# Exploring a nanobody interface on a Thermococcaceae methyltransferase

The target is a methyltransferase from Thermococcaceae, possibly just one domain of the protein. Its binding site is largely helical and rich in charged side chains. The binder is a 115-residue nanobody, a single antibody domain whose framework supports three variable loops, CDR1 to CDR3. All structures and outcomes here are computed, not measured in the lab.

Target sequence: MKLVEEVKSLCKRLGEDNLVEAIDRFMLLNQGLEKTRGEHFAKAGIYGFLEGILTTLRIRHEDHKIEELLIRVKEAREKEEIFLRKARPPISE

Starting nanobody: EVQLVESGGGLVQTGDSLRLSCAASGSIIGGNTNAWFRQAPGKQRELVARVSITGSTEYADFAKVRFTISRDTAKQTVYLQMSSLRPEDTAVYYCAVTVDDTLYWGQGTQVTVSS

In silico complex, binder last:
């Protein structure tokens, strides 16, 4: 996924190797979720995790790419969540 | 081709209001995230405000009370209403839009706030 690699690259550039490892660990744990909950749910989870990583970087660093990536990650997450809402009735239970 | 053109900047005094406009080519304002950034001399670009696909807004702390982002999809235009302007708001203001996971920028409009 393009955004995962871009956030990892930013983490490496900012000296946050422990966050790169956290991303890799999350991706491994998330592999089974796609098969059980579908790709849109798994992607929404990945983007939510990346948003958390970027928020951590924002607290620790001043770098313009952090906010630029946050906009892109938040949009990607919102697109997946919109799809999930359409596939599931929100009210009619 | 994505094209964004900002307008409405200028020289104003402390306490003034100013409305920035960002005209977009094609139909890219709806269905995408829209944002305003600014860059003051000697500083990195910083987020001012964003509006999500569904219309949720987020603001930087300095903008929360004084600035309002809005959009008009029929006119393909994004706005930034700025009020109670201060000298520290002096910057080039940039419109931005995400299209296919890529962030596109306008050329910017200068806002200068004198004391």
């Amino acid at each position: 996924m393009k955004l995962v690699e871009e956030v990892k690259s930013l983490c490496k550039r900012l000296g946050e190797d422990n966050l790169v490892e956290a991303i890799d660990r999350f991706m491994l744990l998330n592999q089974g979720l796609e098969k059980t909950r579908g790709e849109h749910f798994a992607k929404a989870g990945i983007y939510g995790f990346l948003e958390g990583i970027l928020t951590t970087l924002r607290i620790r660093h001043e770098d313009h790419k952090i906010e630029e990536l946050l906009i892109r990650v938040k949009e990607a997450r919102e697109k997946e969540e919109i799809f999930l809402r359409k596939a599931r009735p929100p009210i009619s239970e | 081709e994505v094209q964004l053109v900002e307008s409405g900047g200028g020289l104003v005094q402390t306490g003034d209001s100013l409305r920035l406009s960002c005209a977009a080519s094609g139909s890219i304002i709806g269905g995408n995230t829209n944002a305003w950034f600014r860059q003051a001399p000697g500083k990195q670009r910083e987020l001012v405000a964003r509006v999500s696909i569904t219309g949720s807004t987020e603001y930087a702390d300095f903008a929360k009370v004084r600035f309002t982002i809005s959009r008009d999809t029929a006119k393909q235009t994004v706005y930034l209403q700025m009020s109670s302007l201060r000298p520290e708001d002096t910057a080039v203001y940039y419109c931005a839009v995400t299209v296919d996971d890529t962030l596109y920028w306008g050329q910017g409009t200068q806002v200068t706030v004198s004391s």

Numbering runs sequentially along each chain, without an antibody numbering scheme. At the outset, the binder's framework rests against target Asp63, His64, Glu67, Glu68 and Ile71, while its loops reach target residues from Ile71 to Ile82. Every replacement is made in the binder, and each candidate is compared with the parent sequence, the best design up to that point.

## Asn32 to Tyr, Ala35 to Gly and Ile53 to Pro

These replacements render the binder far less potent in the prediction, and no reliable pose emerges. In CDR1, Asn32 and Ala35 only graze target Glu75 and Ile71, respectively. Ile53 in CDR2 lies against target Glu75, Glu78, Lys79 and Ile82, and its backbone hydrogen-bonds to Glu78. Proline lacks a backbone NH, making it a plausible but unproven culprit.

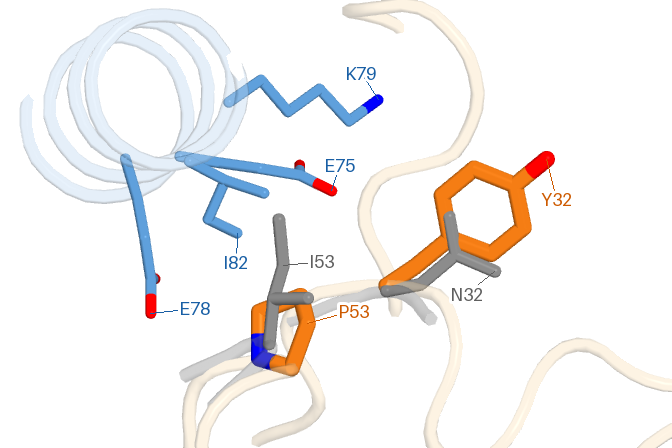
Ile53 to Pro and Asn32 to Tyr, overlaid on the parent's pose near target Glu75, Glu78, Lys79 and Ile82, with old side chains gray, new ones orange and target residues blue. In every panel, a dashed line is a polar contact in that particular model; the text goes by what most predictions agree on, which may be fewer bonds.

## Ser52 to Phe, Thr54 to Asn and Leu103 to Phe

Should the binder carry this set, its predicted affinity will fall sharply. The parent's Ser52 and Thr54, both in CDR2, hydrogen-bond to target Glu78, while Leu103 in CDR3 touches target Glu68. The candidate cannot be placed with confidence. Losing both hydroxyls may matter, since they suit a carboxylate partner.

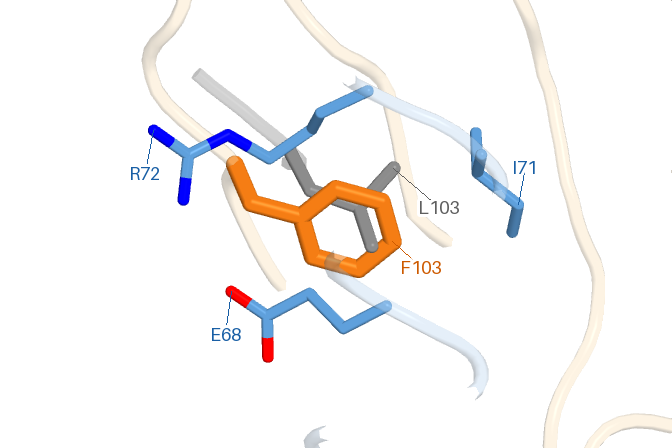
Leu103 to Phe beside target Glu68, Ile71 and Arg72.

## Ile28 to Asn

The modelled grip of this variant neither tightens nor loosens appreciably. Neither side chain at this CDR1 position keeps steady contact with the target, which probably explains the tolerance. Elsewhere, binder Thr98 picks up a contact with target Arg72, but the parent sequence stays.

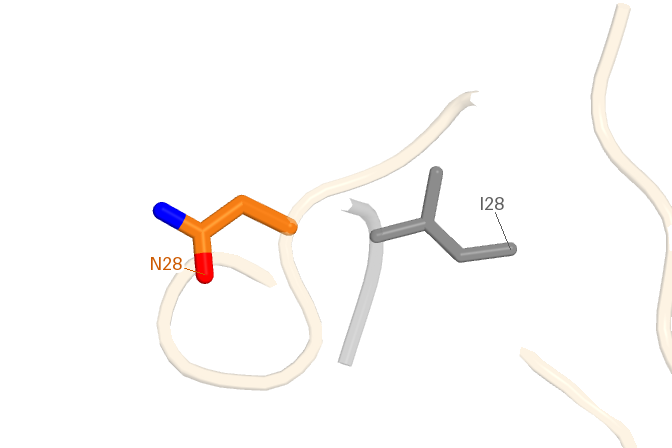
Ile28 to Asn, with no target residue close enough to draw.

## Thr98 to Trp

Tryptophan here renders the binder much less potent, as modelled. Thr98 in CDR3 nestles against target Glu75 and hydrogen-bonds to it. With the large indole in its place, there is no dependable pose, suggesting that space is limited.

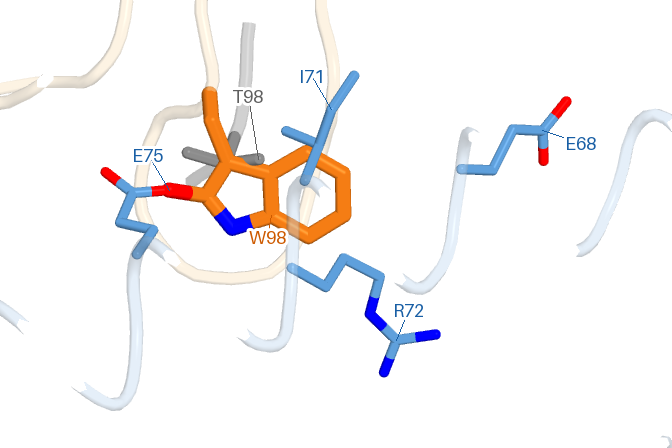
Thr98 to Trp among target Glu68, Ile71, Arg72 and Glu75.

## Ser52 to Tyr

With this replacement, affinity is expected to drop steeply. Serine's hydrogen bond to target Glu78 comes from a very short side chain. Tyrosine also has a hydroxyl, but holds it beyond a bulky ring, probably too far out. The candidate's placement is uncertain.

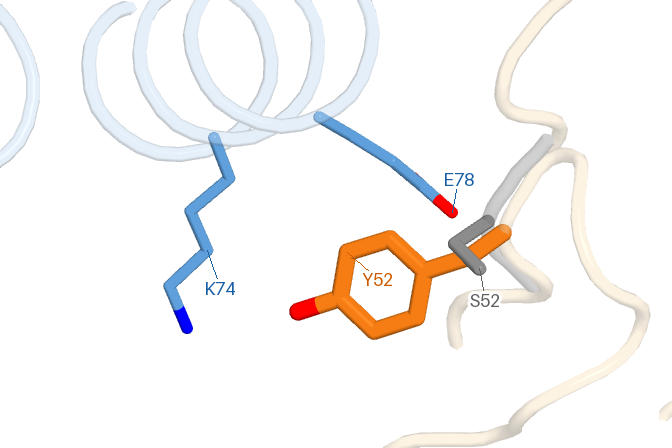
Ser52 to Tyr, overlaid on the parent's pose near target Lys74 and Glu78.

## Asn32 to Asp, Ser52 to Thr and Leu103 to Val

This variant's predicted grip loosens greatly, and its pose is unresolved. Aspartate adds negative charge near target Glu75, threonine adds a methyl beside the bond to target Glu78, and valine shortens the reach toward target Glu68. Any of these modest changes could contribute.

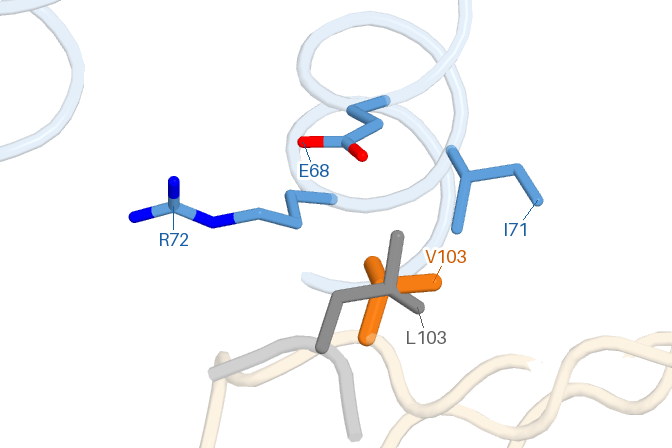
Leu103 to Val beside target Glu68, Ile71 and Arg72.

## Leu103 to Phe

On its own, this replacement renders the binder less potent in the model. Leucine touches target Glu68, and the ring also reaches Ile71 and Arg72. However, binder Thr33 loses its backbone hydrogen bond to target Glu75, and binder Gln44 loses its packing and one hydrogen bond with target His64. Extra local contact seems to unsettle the wider fit.

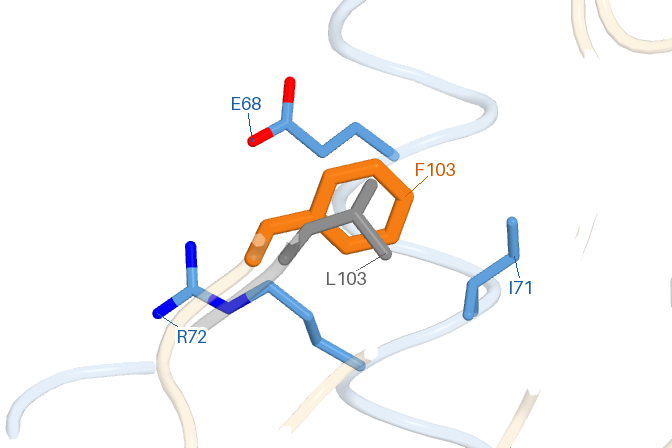
Leu103 to Phe, made alone, with target Glu68, Ile71 and Arg72.

## Thr33 to Leu, Ile53 to Phe and Leu103 to Phe

Should the binder carry all three, its computed affinity will fall. Thr33 in CDR1 normally sits against target Ile71 and Glu75, and positions 53 and 103 also touch that helix. Enlarging all three may crowd the interface, but with no trustworthy pose the contacts cannot tell us.

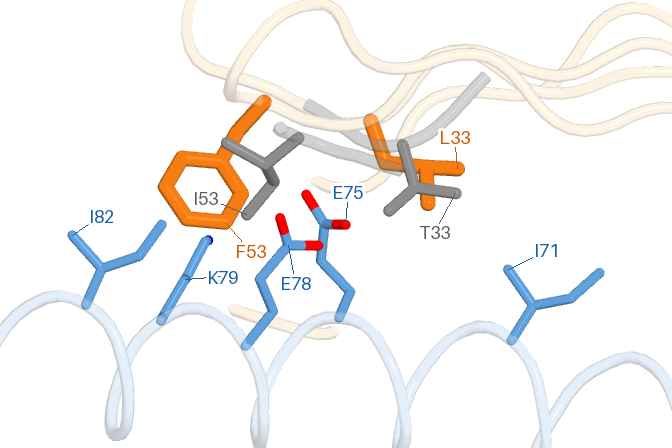
Ile53 to Phe and Thr33 to Leu near target Ile71, Glu75, Glu78, Lys79 and Ile82.

## Ile28 to Asn, Glu58 to Tyr and Asp101 to Thr

The predicted grip of this variant tightens, and it becomes the parent sequence. In CDR2, binder position 58 trades a salt bridge with target Lys74 for a hydrogen bond to target Arg58. In CDR3, Thr101 keeps the backbone hydrogen bond to target Arg72 and adds contact with target Leu3. Binder Arg50 gains a salt bridge to target Glu67, and binder Leu103 reaches target Arg72.

Asn28 remains away from the target and made little difference alone. The benefit therefore probably comes from position 58 or 101, though this candidate cannot separate them.

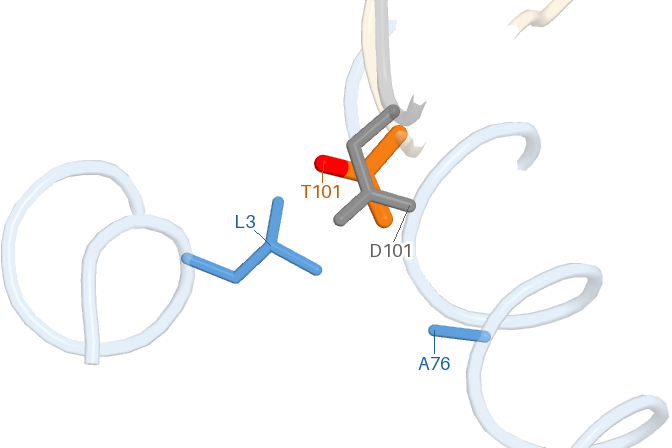
Asp101 to Thr near target Leu3 and Ala76.

## Thr98 to Asn

Asparagine renders the binder more potent by prediction, and is carried forward. Like threonine, it touches target Arg72 and Glu75 and hydrogen-bonds to Glu75, but it also reaches Ile71. Binder Thr33 gains another hydrogen bond to Glu75, while binder Thr54 gives up its packing and backbone bond with target Glu78. A compact amide apparently fills this space without the crowding suspected for tryptophan.

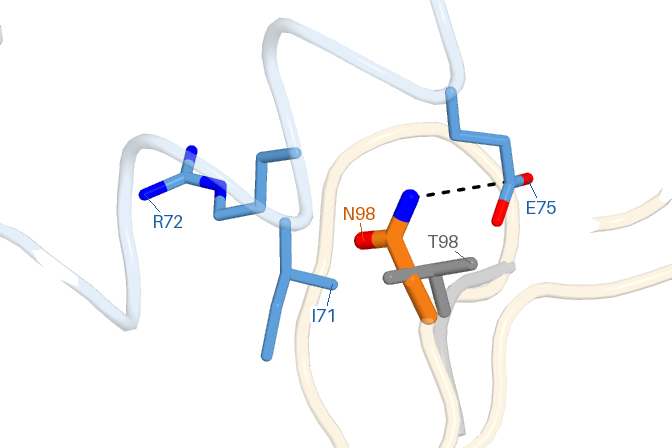
Thr98 to Asn with target Ile71, Arg72 and Glu75.

## Ser52 to Arg

Should the binder carry arginine here, its predicted affinity will plunge. A positive charge might seem suited to target Glu78, yet serine's hydrogen bond disappears and the arginine ends up near the like charge of target Lys74. Binder Arg50 now touches target Ile71 but loses its bridge to Glu67, and binder Ile53 leaves target Glu75. As with tyrosine, size is a likely problem, here compounded by repulsion.

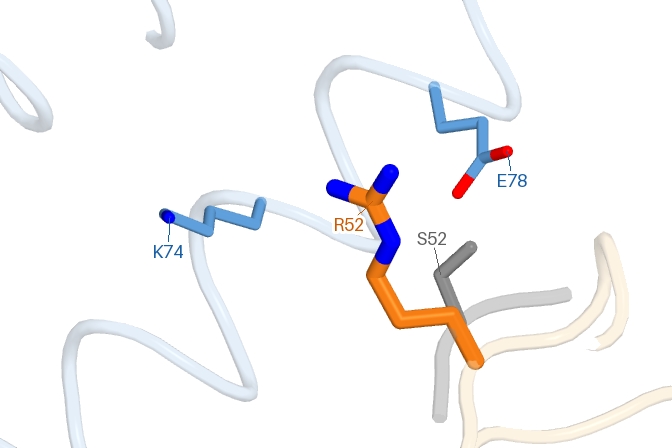
Ser52 to Arg near target Lys74 and Glu78.

## Ile53 to Gln

This variant's computed grip loosens a great deal. Isoleucine spans target Glu75, Glu78, Lys79 and Ile82, whereas glutamine retains only Glu78. Charged residues have nonpolar stems, and these, together with Ile82, appear to form a patch better suited to a branched hydrocarbon than to an amide.

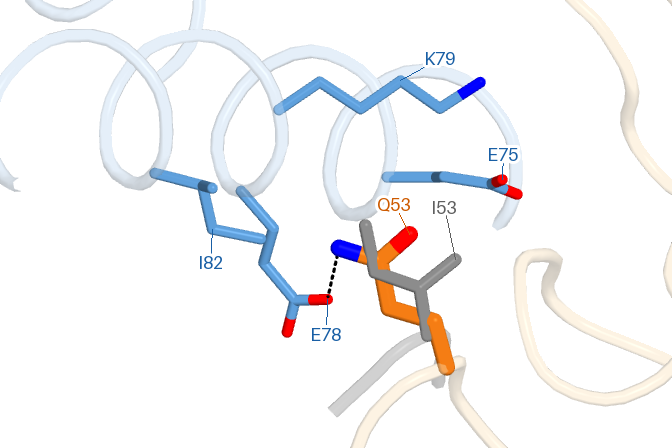
Ile53 to Gln beside target Glu75, Glu78, Lys79 and Ile82.

## Asn32 to Met, Thr101 to Glu and Leu103 to Arg

Together these render the binder far less potent in the model, with no credible pose. In the parent, Asn32 brushes target Glu75 and Lys79, Thr101 meets target Leu3 and Arg72, and Leu103 lies against target Glu68 and Arg72. All three side chains lengthen, and Arg103 could repel Arg72, but the cause is not isolated.

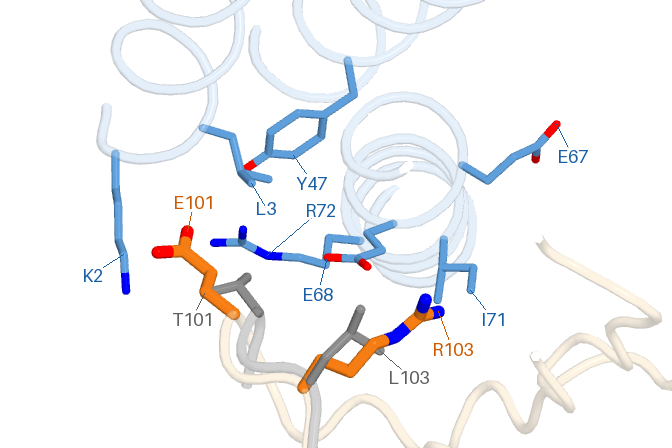
Thr101 to Glu and Leu103 to Arg, overlaid on the parent's pose near target residues including Leu3, Glu68 and Arg72.

## Thr33 to Arg, Ile53 to Gln and Thr54 to Phe

With this combination, affinity is predicted to fall heavily, and the pose is again uncertain. It removes the Thr33 hydroxyl that bonds to target Glu75 and puts a ring where Thr54 skims target Glu78 and Ile82. Gln53 was already very costly alone, so we learn little about the other two.

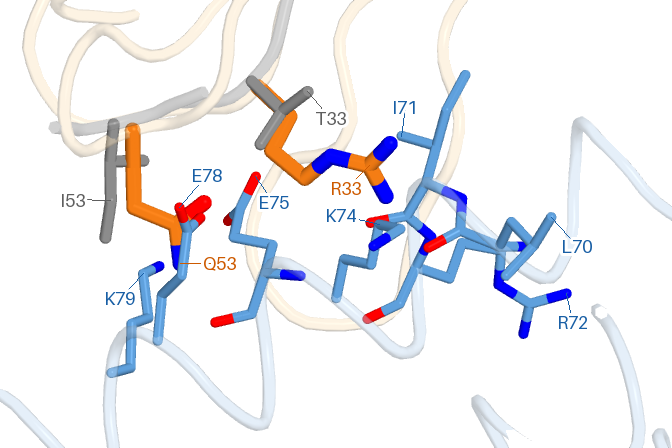
Thr33 to Arg and Ile53 to Gln, overlaid on the parent's pose near target residues including Ile71, Glu75 and Glu78.

## Thr101 to Asp

The modelled grip tightens with this return to the starting residue, giving a new parent sequence. Aspartate keeps the contact with target Leu3 and the backbone bond to target Arg72, and adds a salt bridge to Arg72 that the starting model lacked. That pairing seems to outweigh the nearby negative charge of target Glu6. In hindsight, Tyr58 is the likelier source of the earlier three-residue gain.

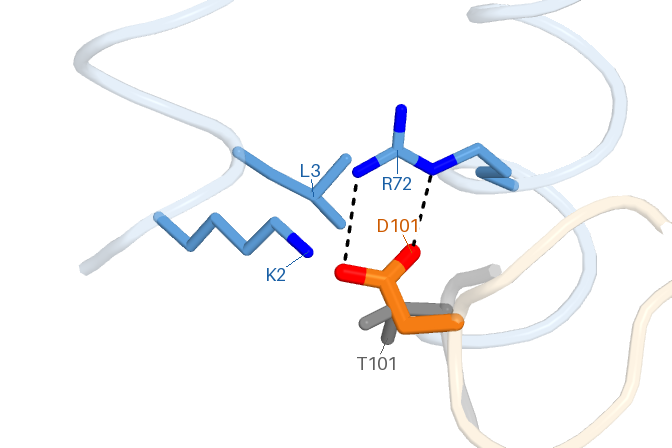
Thr101 to Asp near target Lys2, Leu3 and Arg72.

## Asp101 to Gly

Glycine renders the binder less potent in the prediction, so aspartate stays. The backbone bond to target Arg72 survives, but the salt bridge and the contact with target Leu3 vanish. Relief from target Glu6's repulsion apparently does not compensate, and glycine may also make the loop more flexible.

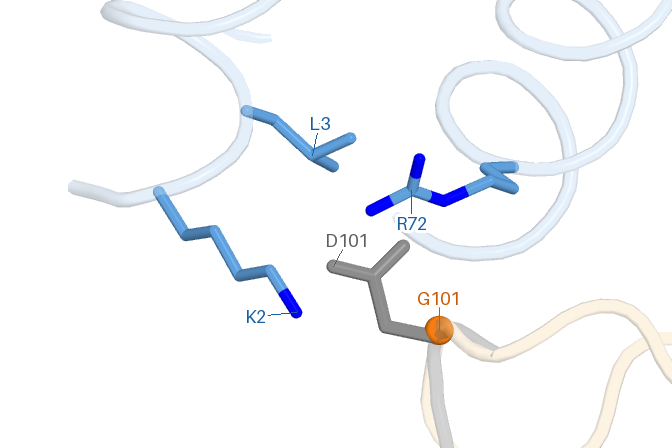
Asp101 to Gly near target Lys2, Leu3 and Arg72.

## The resulting design

The best design differs from the start by Ile28 to Asn, Glu58 to Tyr and Thr98 to Asn. It is predicted to bind far better, with a confidently modelled interface.

Final nanobody: EVQLVESGGGLVQTGDSLRLSCAASGSNIGGNTNAWFRQAPGKQRELVARVSITGSTYYADFAKVRFTISRDTAKQTVYLQMSSLRPEDTAVYYCAVNVDDTLYWGQGTQVTVSS

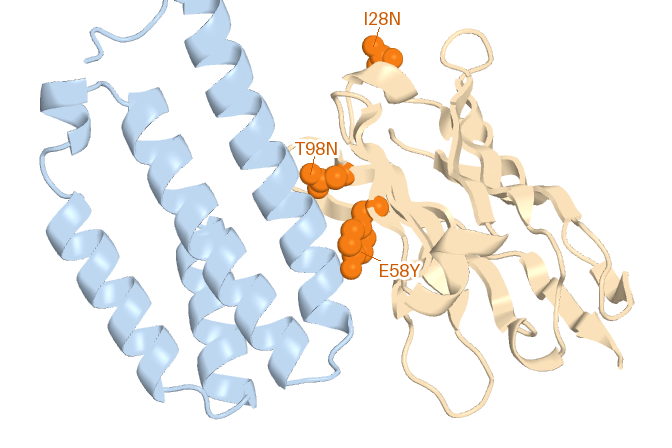
The whole final complex, with the target pale blue, the binder pale orange and side chains that differ from the start as orange spheres.

## What this target wants from a binder

The predictions favor compact polar side chains facing the target's glutamates: binder Thr33 and Asn98 at Glu75, and binder Ser52 and Thr54 at Glu78. They favor branched hydrophobic residues alongside, with Ile53 reaching target Ile82 and Leu103 against target Glu68 and Arg72. Binder Asp101 supplies a short acid for target Arg72, and binder Tyr58 probably helps by hydrogen-bonding to target Arg58.

The framework was never varied, but it supports the modelled interface. Its Phe37, Leu47 and Trp105 cover target Glu67, Glu68 and Ile71, while its Gln44 bonds to target His64 and its Arg45 pairs with target Glu68.

The predictions argue against large residues at binder position 52, tryptophan at 98, glutamine at 53, glycine at 101 and phenylalanine at 103. Added bulk or charge needs to suit all its neighbors, because a new contact can cost others across the interface.